# Tuning a nanobody against a bacterial VOC domain protein

Our target is a bacterial VOC domain-containing protein. The site lies mostly on its strands, with a few loop residues, and mixes hydrophobic side chains with glutamates.

Target sequence: MTNRKYEYVASCNGHFEIALRVENFQEVDKTYQKLIDFGATSILEPTTEPWGQRTCYISDPEGNLVEIGSFNKD

Starting nanobody: QVQLVESGGALVQPGGSLRLSCAASGFKYVLPLVRWYRQAPGKEREWVAGMVAVTGYISYEDSVKGRFTISRDDARNTVYLQMNSLKPEDTAVYYCNVPLGRQYWGQGTQVTVSS

Co-folded model of the target and the binder:
Amino acid sequence: MTNRKYEYVASCNGHFEIALRVENFQEVDKTYQKLIDFGATSILEPTTEPWGQRTCYISDPEGNLVEIGSFNKD
Amino acid sequence: QVQLVESGGALVQPGGSLRLSCAASGFKYVLPLVRWYRQAPGKEREWVAGMVAVTGYISYEDSVKGRFTISRDDARNTVYLQMNSLKPEDTAVYYCNVPLGRQYWGQGTQVTVSS
């Protein structure tokens, strides 16, 4: 059985901001692609940052910001 | 139209302090991810500090830890780099960077640390 943990962090400045922590780098890319396929708008394609985190950002149809990230390569 | 403008660079003596600003315009949201880079004469551009928007995670390059502090003011859509205990090796053009599909860079601001 595969278990995933998603973390939600909201800050309200007229829109919701949501953070999803996924298991590894591959899950960042997969989650990004699934959300794009479901109609989300890309803000930042998956990128591995200089500090070792893989991140991406998308916008849902209402304009809410979603940050997706992981520190685990594997 | 996305635009980043750095400011605050100056000539300062060793041990001094400066605060750099990166003002952003044309973004639909608060800055999603901001990085500071610097480029010294004859060297490649190097990463200095980074901050993500939602979780607020912050990271620094080892040589600036404890001396530099990144922060943000969402109301002004501005990111800051507070630089304390400046050394001659901190002399560089400092750039802020926001990756939005493509890399967006400001024009840079010159910091010179010299007696």

Every structure here is a model, and every binding effect is predicted from those models rather than measured. We compare each step with the reference, the best design so far. Numbering runs sequentially along each chain, and residues are the binder's unless I assign them to the target.

## Leucine 33 to isoleucine, glycine 50 to serine, tyrosine 57 to asparagine

The modelled interaction gets far weaker. In the reference, Leu33 rests against target Glu49, Trp51 and Tyr57, Gly50 grazes target Trp51, and the binder's own Tyr57 meets target Trp51 and Phe71. Losing that ring may matter, but the variant cannot be placed reliably.

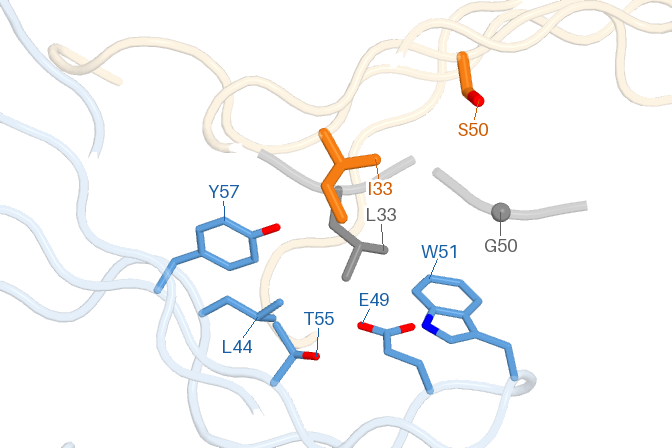
Leucine 33 to isoleucine and glycine 50 to serine, old side chains gray and new orange, with target Glu49, Trp51 and Tyr57 in blue. Here and below, any dashes link polar atoms that lie close in one sampled model; some don't hold up in repeat predictions, and the text doesn't count them.

## Arginine 35 to lysine, serine 59 to valine, leucine 100 to valine

These swaps are predicted to be tolerated, and the reference stays. Lysine preserves the salt bridge to target Glu49, suggesting that either positive side chain can serve. The valines keep their predecessors' contacts with target Trp51 and Ile43, though some contacts elsewhere disappear.

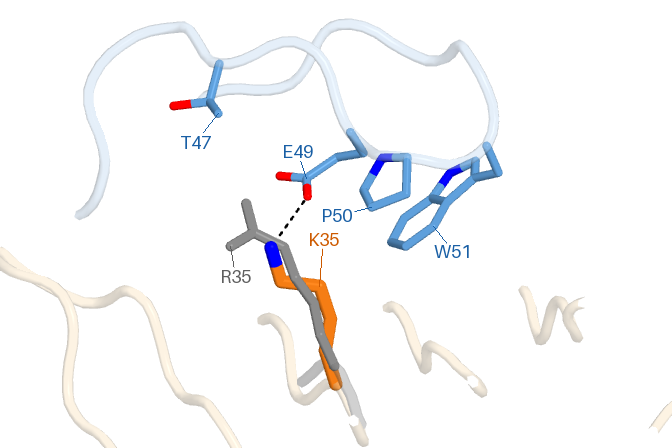
Arginine 35 to lysine, with target Glu49 and Trp51.

## Tyrosine 57 to phenylalanine

The prediction hardly moves, so we keep tyrosine. Both rings lie against target Trp51 and Phe71, which suggests the hydroxyl contributes little.

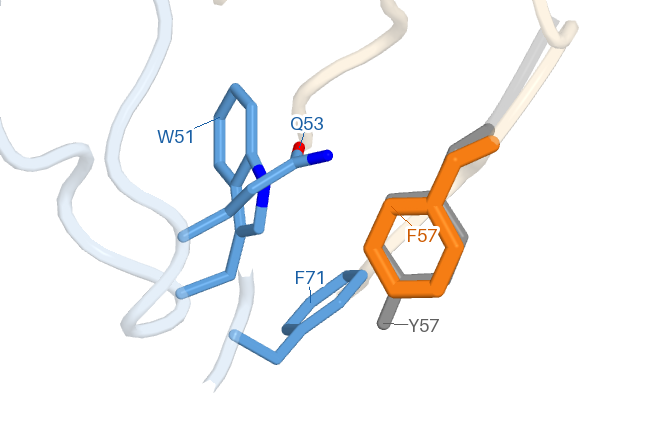
Tyrosine 57 to phenylalanine, with target Trp51 and Phe71.

## Leucine 33 to proline

This swap comes out ahead in the prediction and enters the reference. Proline keeps contact with target Glu49 and Tyr57 and trades target Trp51 for Leu44. The Ala53 backbone gains hydrogen bonds to target Tyr57 and Glu67, while Pro32 and Gly101 lose theirs to the target. Proline restricts the backbone and may seat the neighbouring loops more favorably.

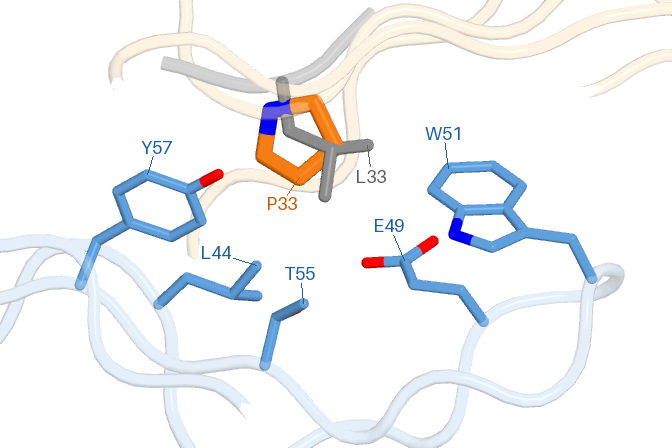
Leucine 33 to proline, with target Leu44, Glu49 and Tyr57.

## Valine 54 to tyrosine, tyrosine 57 to asparagine, serine 59 to threonine

This variant badly underperforms in silico, leaving no trustworthy arrangement to inspect. In the reference, Val54 nestles among target Glu17, Ile18, Ala19, Leu65 and Glu67. Tyrosine might crowd that space while asparagine removes the ring at 57, but we cannot separate the effects.

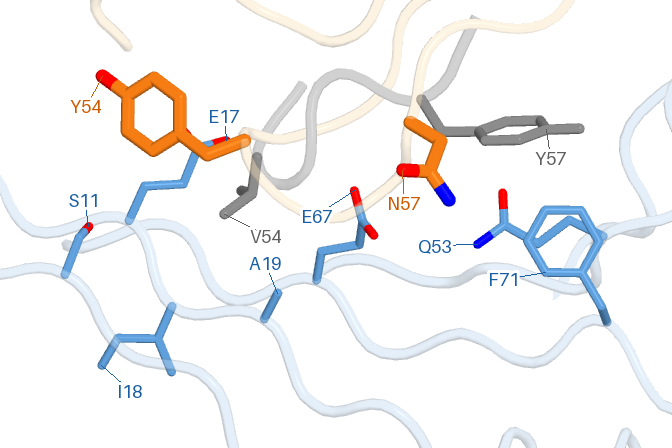
Valine 54 to tyrosine and tyrosine 57 to asparagine, with target Glu17, Glu67 and Phe71.

## Valine 52 to threonine, isoleucine 58 to threonine, leucine 100 to tyrosine

The modelled interaction gets stronger, and we carry all three forward. Tyr100 settles against target Ile43, which leucine only brushes. Thr52 keeps target Trp51 but releases Glu67, and position 58 has no steady partner either way. Meanwhile, Val54 gains target Tyr8. The broader side chain at 100 may help, though no swap is isolated.

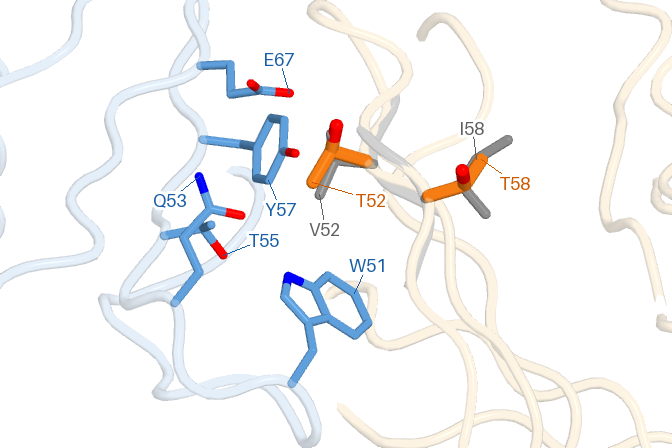
Valine 52 to threonine and isoleucine 58 to threonine, with target Trp51 and Glu67.

## Methionine 51 to tyrosine, alanine 53 to aspartate, serine 59 to methionine

Together these are predicted to be very damaging. Asp53 forms a salt bridge with target Arg21, but sits near the negative target Glu67 and loses alanine's backbone hydrogen bonds. Tyr51 finds no lasting partner, while Met59 adds target Phe71. The whole binder shifts, possibly through charge repulsion.

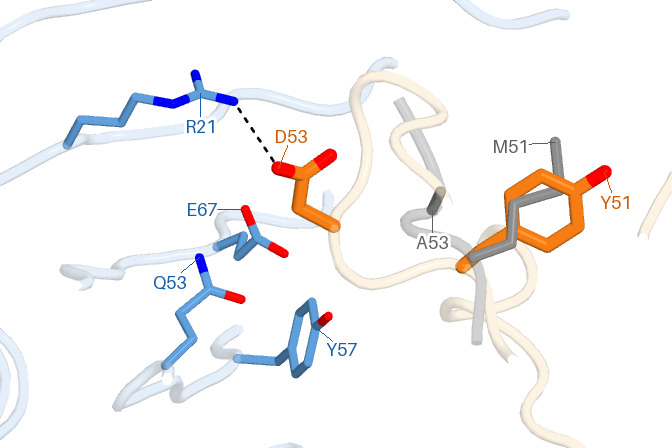
Alanine 53 to aspartate and methionine 51 to tyrosine, with target Arg21 and Glu67, the old binder overlaid on the new pose.

## Tyrosine 29 to valine, valine 30 to serine, glycine 101 to leucine

This combination outperforms the reference in silico and replaces it. Position 29 gives up target Ile43, Ser59 and Gly63, and position 30 largely withdraws from target Leu65. In exchange, Leu31 reaches that leucine, and Leu101 meets target Ile43 through both packing and a backbone hydrogen bond. Those gains may outweigh the losses.

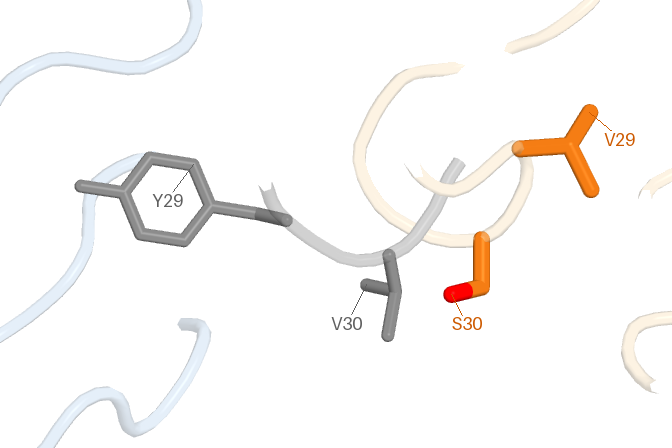
Tyrosine 29 to valine and valine 30 to serine, the old binder overlaid on the new pose.

## Valine 54 to leucine, serine 59 to isoleucine, leucine 101 to glutamine

Here we come out far behind in the prediction. Positions 53, 54 and 55 all lose their hydrogen bonds to target Glu67, and Gln101 loses the one to target Ile43. Ile59 still touches target Trp51. Loosening two patches at once plausibly explains the drop.

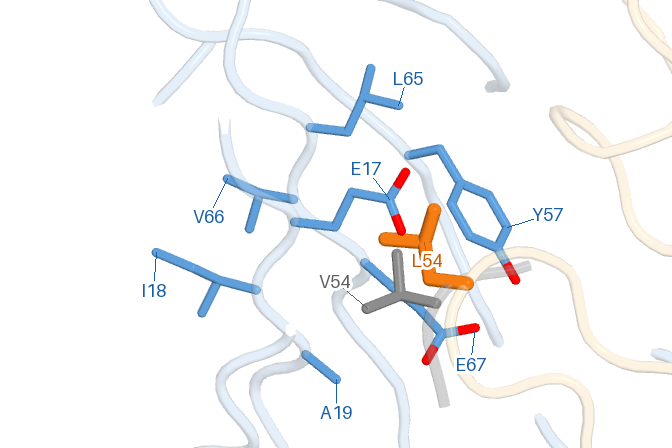
Valine 54 to leucine, with target Glu17, Leu65 and Glu67.

## Valine 54 to leucine

Alone, this swap is expected to hurt, though less severely. Leucine keeps the backbone bond to target Glu67 but exchanges target Ala19 for Val66. The shorter valine seems to fit this spot better.

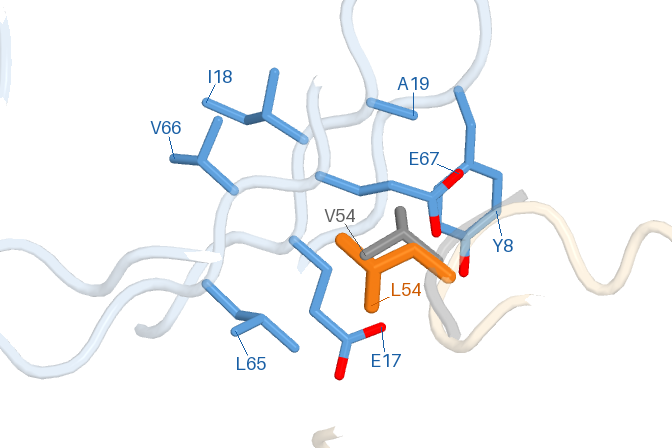
Valine 54 to leucine, with target Tyr8, Ala19 and Val66.

## Alanine 53 to serine, threonine 55 to serine, tyrosine 57 to valine

The modelled interaction weakens. Val57 no longer reaches target Trp51 and Phe71, and Thr52 also loses that tryptophan. Ser53 drops the backbone bond to target Glu67, while Ser55 keeps its bonds there. Lost aromatic packing is a likely cost.

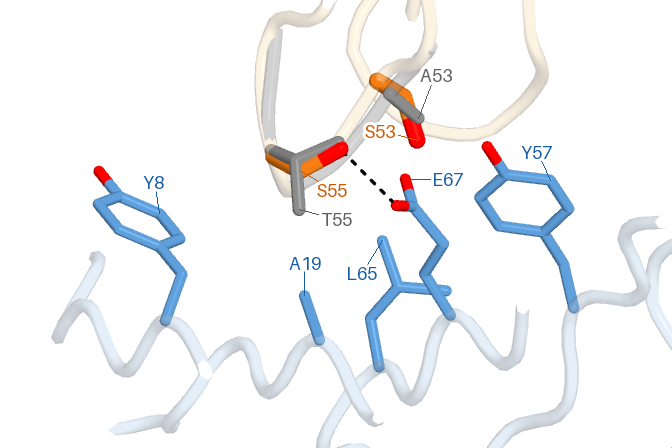
Threonine 55 to serine and alanine 53 to serine, with target Tyr57 and Glu67.

## Threonine 52 to methionine

Methionine underperforms in silico. It leaves target Trp51 for Gln53 and Glu67. Both valine and threonine can touch that tryptophan, so a compact, branched side chain may suit this position better.

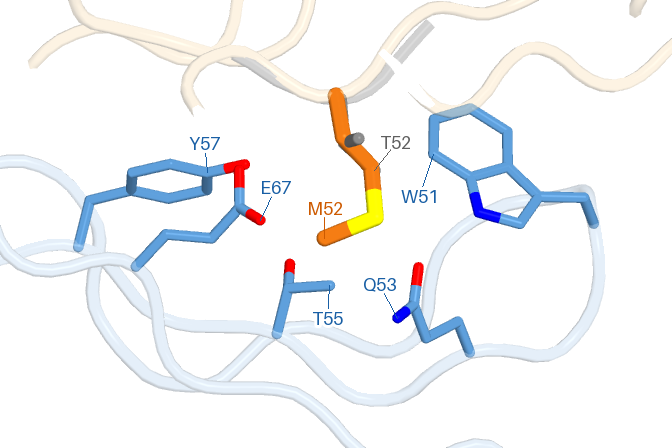
Threonine 52 to methionine, with target Trp51, Gln53 and Glu67.

## Valine 29 to isoleucine, threonine 55 to serine, tyrosine 100 to phenylalanine

The prediction is about level, and the reference stands. Ile29 remains unengaged, and Ser55 keeps the hydrogen bonds to target Glu67, presumably helped by retaining a hydroxyl. Phe100 moves from target Ile43 to Leu44, and Leu101 releases target Ile43, with little net effect.

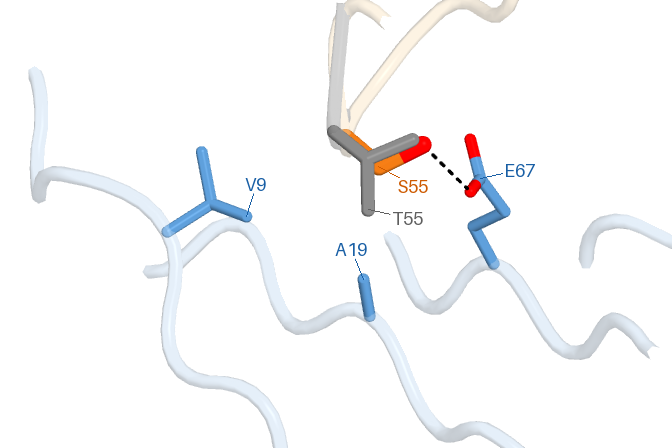
Threonine 55 to serine, with target Ala19 and Glu67.

## Alanine 53 to serine, threonine 55 to serine, leucine 101 to arginine

This set is predicted to be tolerated but is not adopted. Both serines bond to target Glu67, and Arg101 retains the backbone bond to target Ile43. The same serines accompanied valine at 57 earlier, which points to the missing ring as the problem there.

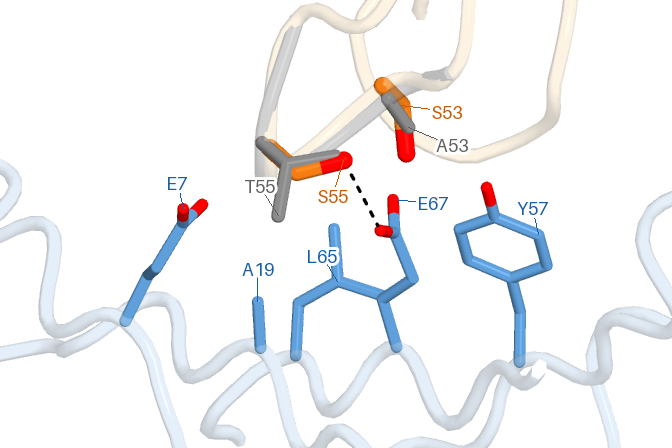
Threonine 55 to serine and alanine 53 to serine, with target Leu65 and Glu67.

## Glycine 50 to aspartate, threonine 52 to isoleucine, tyrosine 57 to asparagine

The variant falls far behind in the prediction, with no dependable placement. All three positions border target Trp51 in the reference, so disruption around that ring is a reasonable guess.

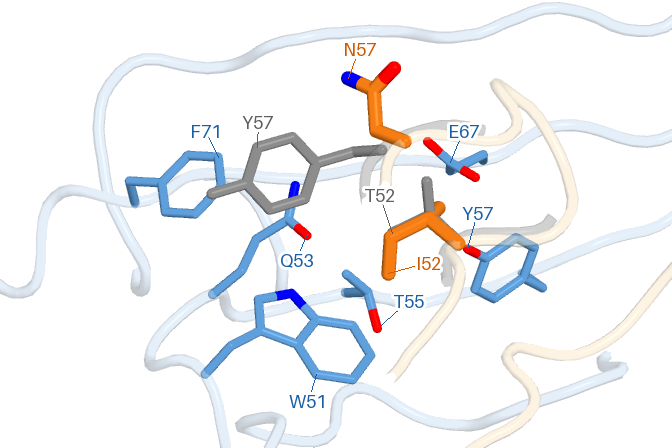
Threonine 52 to isoleucine and tyrosine 57 to asparagine, overlaid on the earlier pose, with target Trp51 and Phe71.

## Threonine 55 to isoleucine, tyrosine 57 to aspartate, leucine 101 to arginine

These swaps are expected to hurt. Ile55, lacking a hydroxyl, touches target Ala19 and loses the bonds to target Glu67. Asp57 abandons the target's aromatic pair. Arg101 preserves its position's contacts, making the other two the likelier causes.

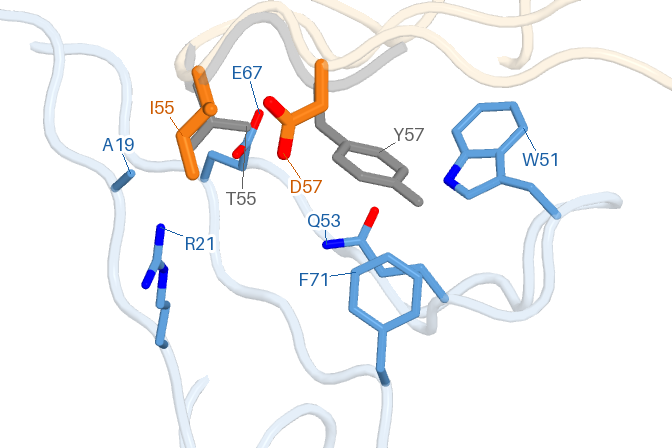
Threonine 55 to isoleucine and tyrosine 57 to aspartate, with target Ala19, Trp51, Glu67 and Phe71.

## Valine 34 to serine, glycine 56 to arginine, arginine 102 to glycine

The modelled interaction strengthens, giving us a new reference. None of these positions steadily touches the target before or after, and Leu101 loses its packing against target Ile43. The contacts do not explain this gain.

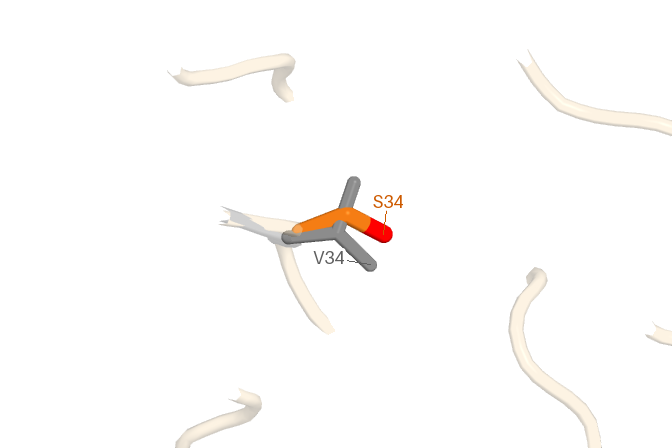
Valine 34 to serine, with no target residue close enough to draw.

## Arginine 35 to serine, glycine 50 to histidine, tyrosine 100 to aspartate

This step is predicted to be severely damaging, and no credible complex emerges. Serine cannot supply the salt bridge to target Glu49, histidine may crowd target Trp51, and aspartate would put charge beside target Ile43. Any of these could contribute.

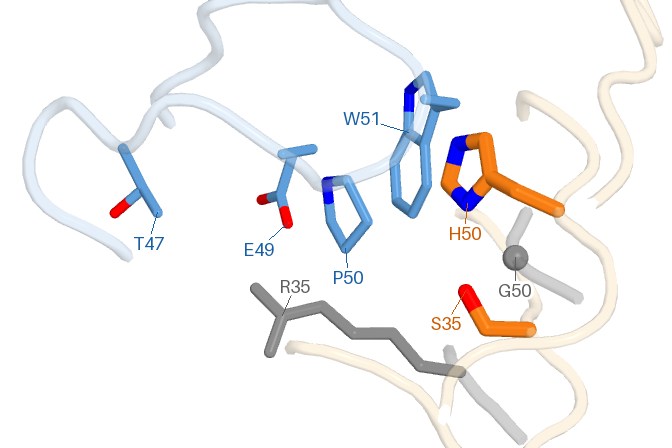
Arginine 35 to serine and glycine 50 to histidine, with target Glu49 and Trp51.

## Lysine 28 to serine

The modelled interaction is essentially unchanged, so lysine stays. Neither side chain makes lasting contact with the target, which fits that result.

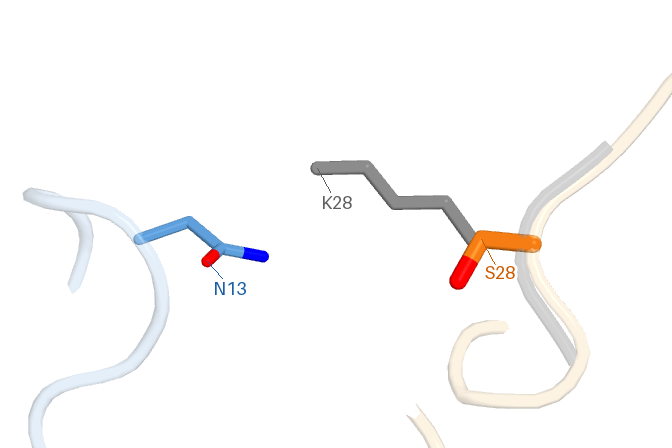
Lysine 28 to serine, with target Asn13.

## What this target wants from a binder

The best design is the reference that gained Ser34, Arg56 and Gly102. It also carries Val29, Ser30, Pro33, Thr52, Thr58, Tyr100 and Leu101. It comes out far ahead of the start in the prediction, with a confidently modelled interface.

Final sequence: QVQLVESGGALVQPGGSLRLSCAASGFKVSLPPSRWYRQAPGKEREWVAGMTAVTRYTSYEDSVKGRFTISRDDARNTVYLQMNSLKPEDTAVYYCNVPYLGQYWGQGTQVTVSS

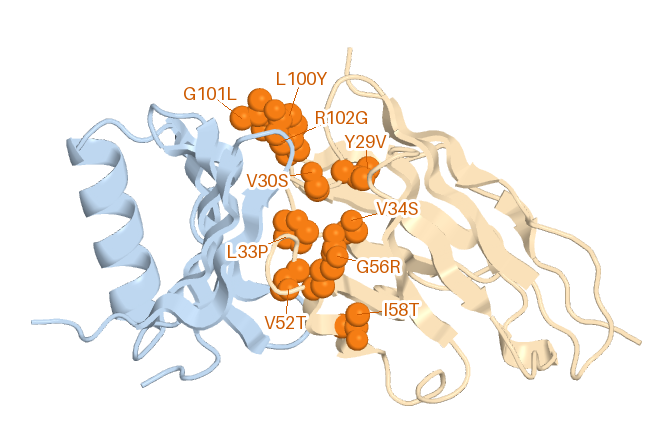
The final complex, target pale blue and binder pale orange, with side chains changed from the start as orange spheres.

The predictions favor a compact stretch at 53 to 55 that hydrogen-bonds to target Glu67: a small, uncharged residue at 53, valine at 54 and a hydroxyl at 55. Around target Trp51, they favor an aromatic ring at 57 and a short side chain at 52, alongside the unvaried Trp47. They also favor a positive charge at 35 facing target Glu49, proline at 33 against target Leu44 and Tyr57, and hydrophobic surface at 31, 99 and 100 over target Ile43 and Leu44.

They argue against lengthening 52 or 54 and against removing the ring at 57. With less certainty, because those swaps only came in combinations, they also discourage a negative charge at 53 and replacing Gly50.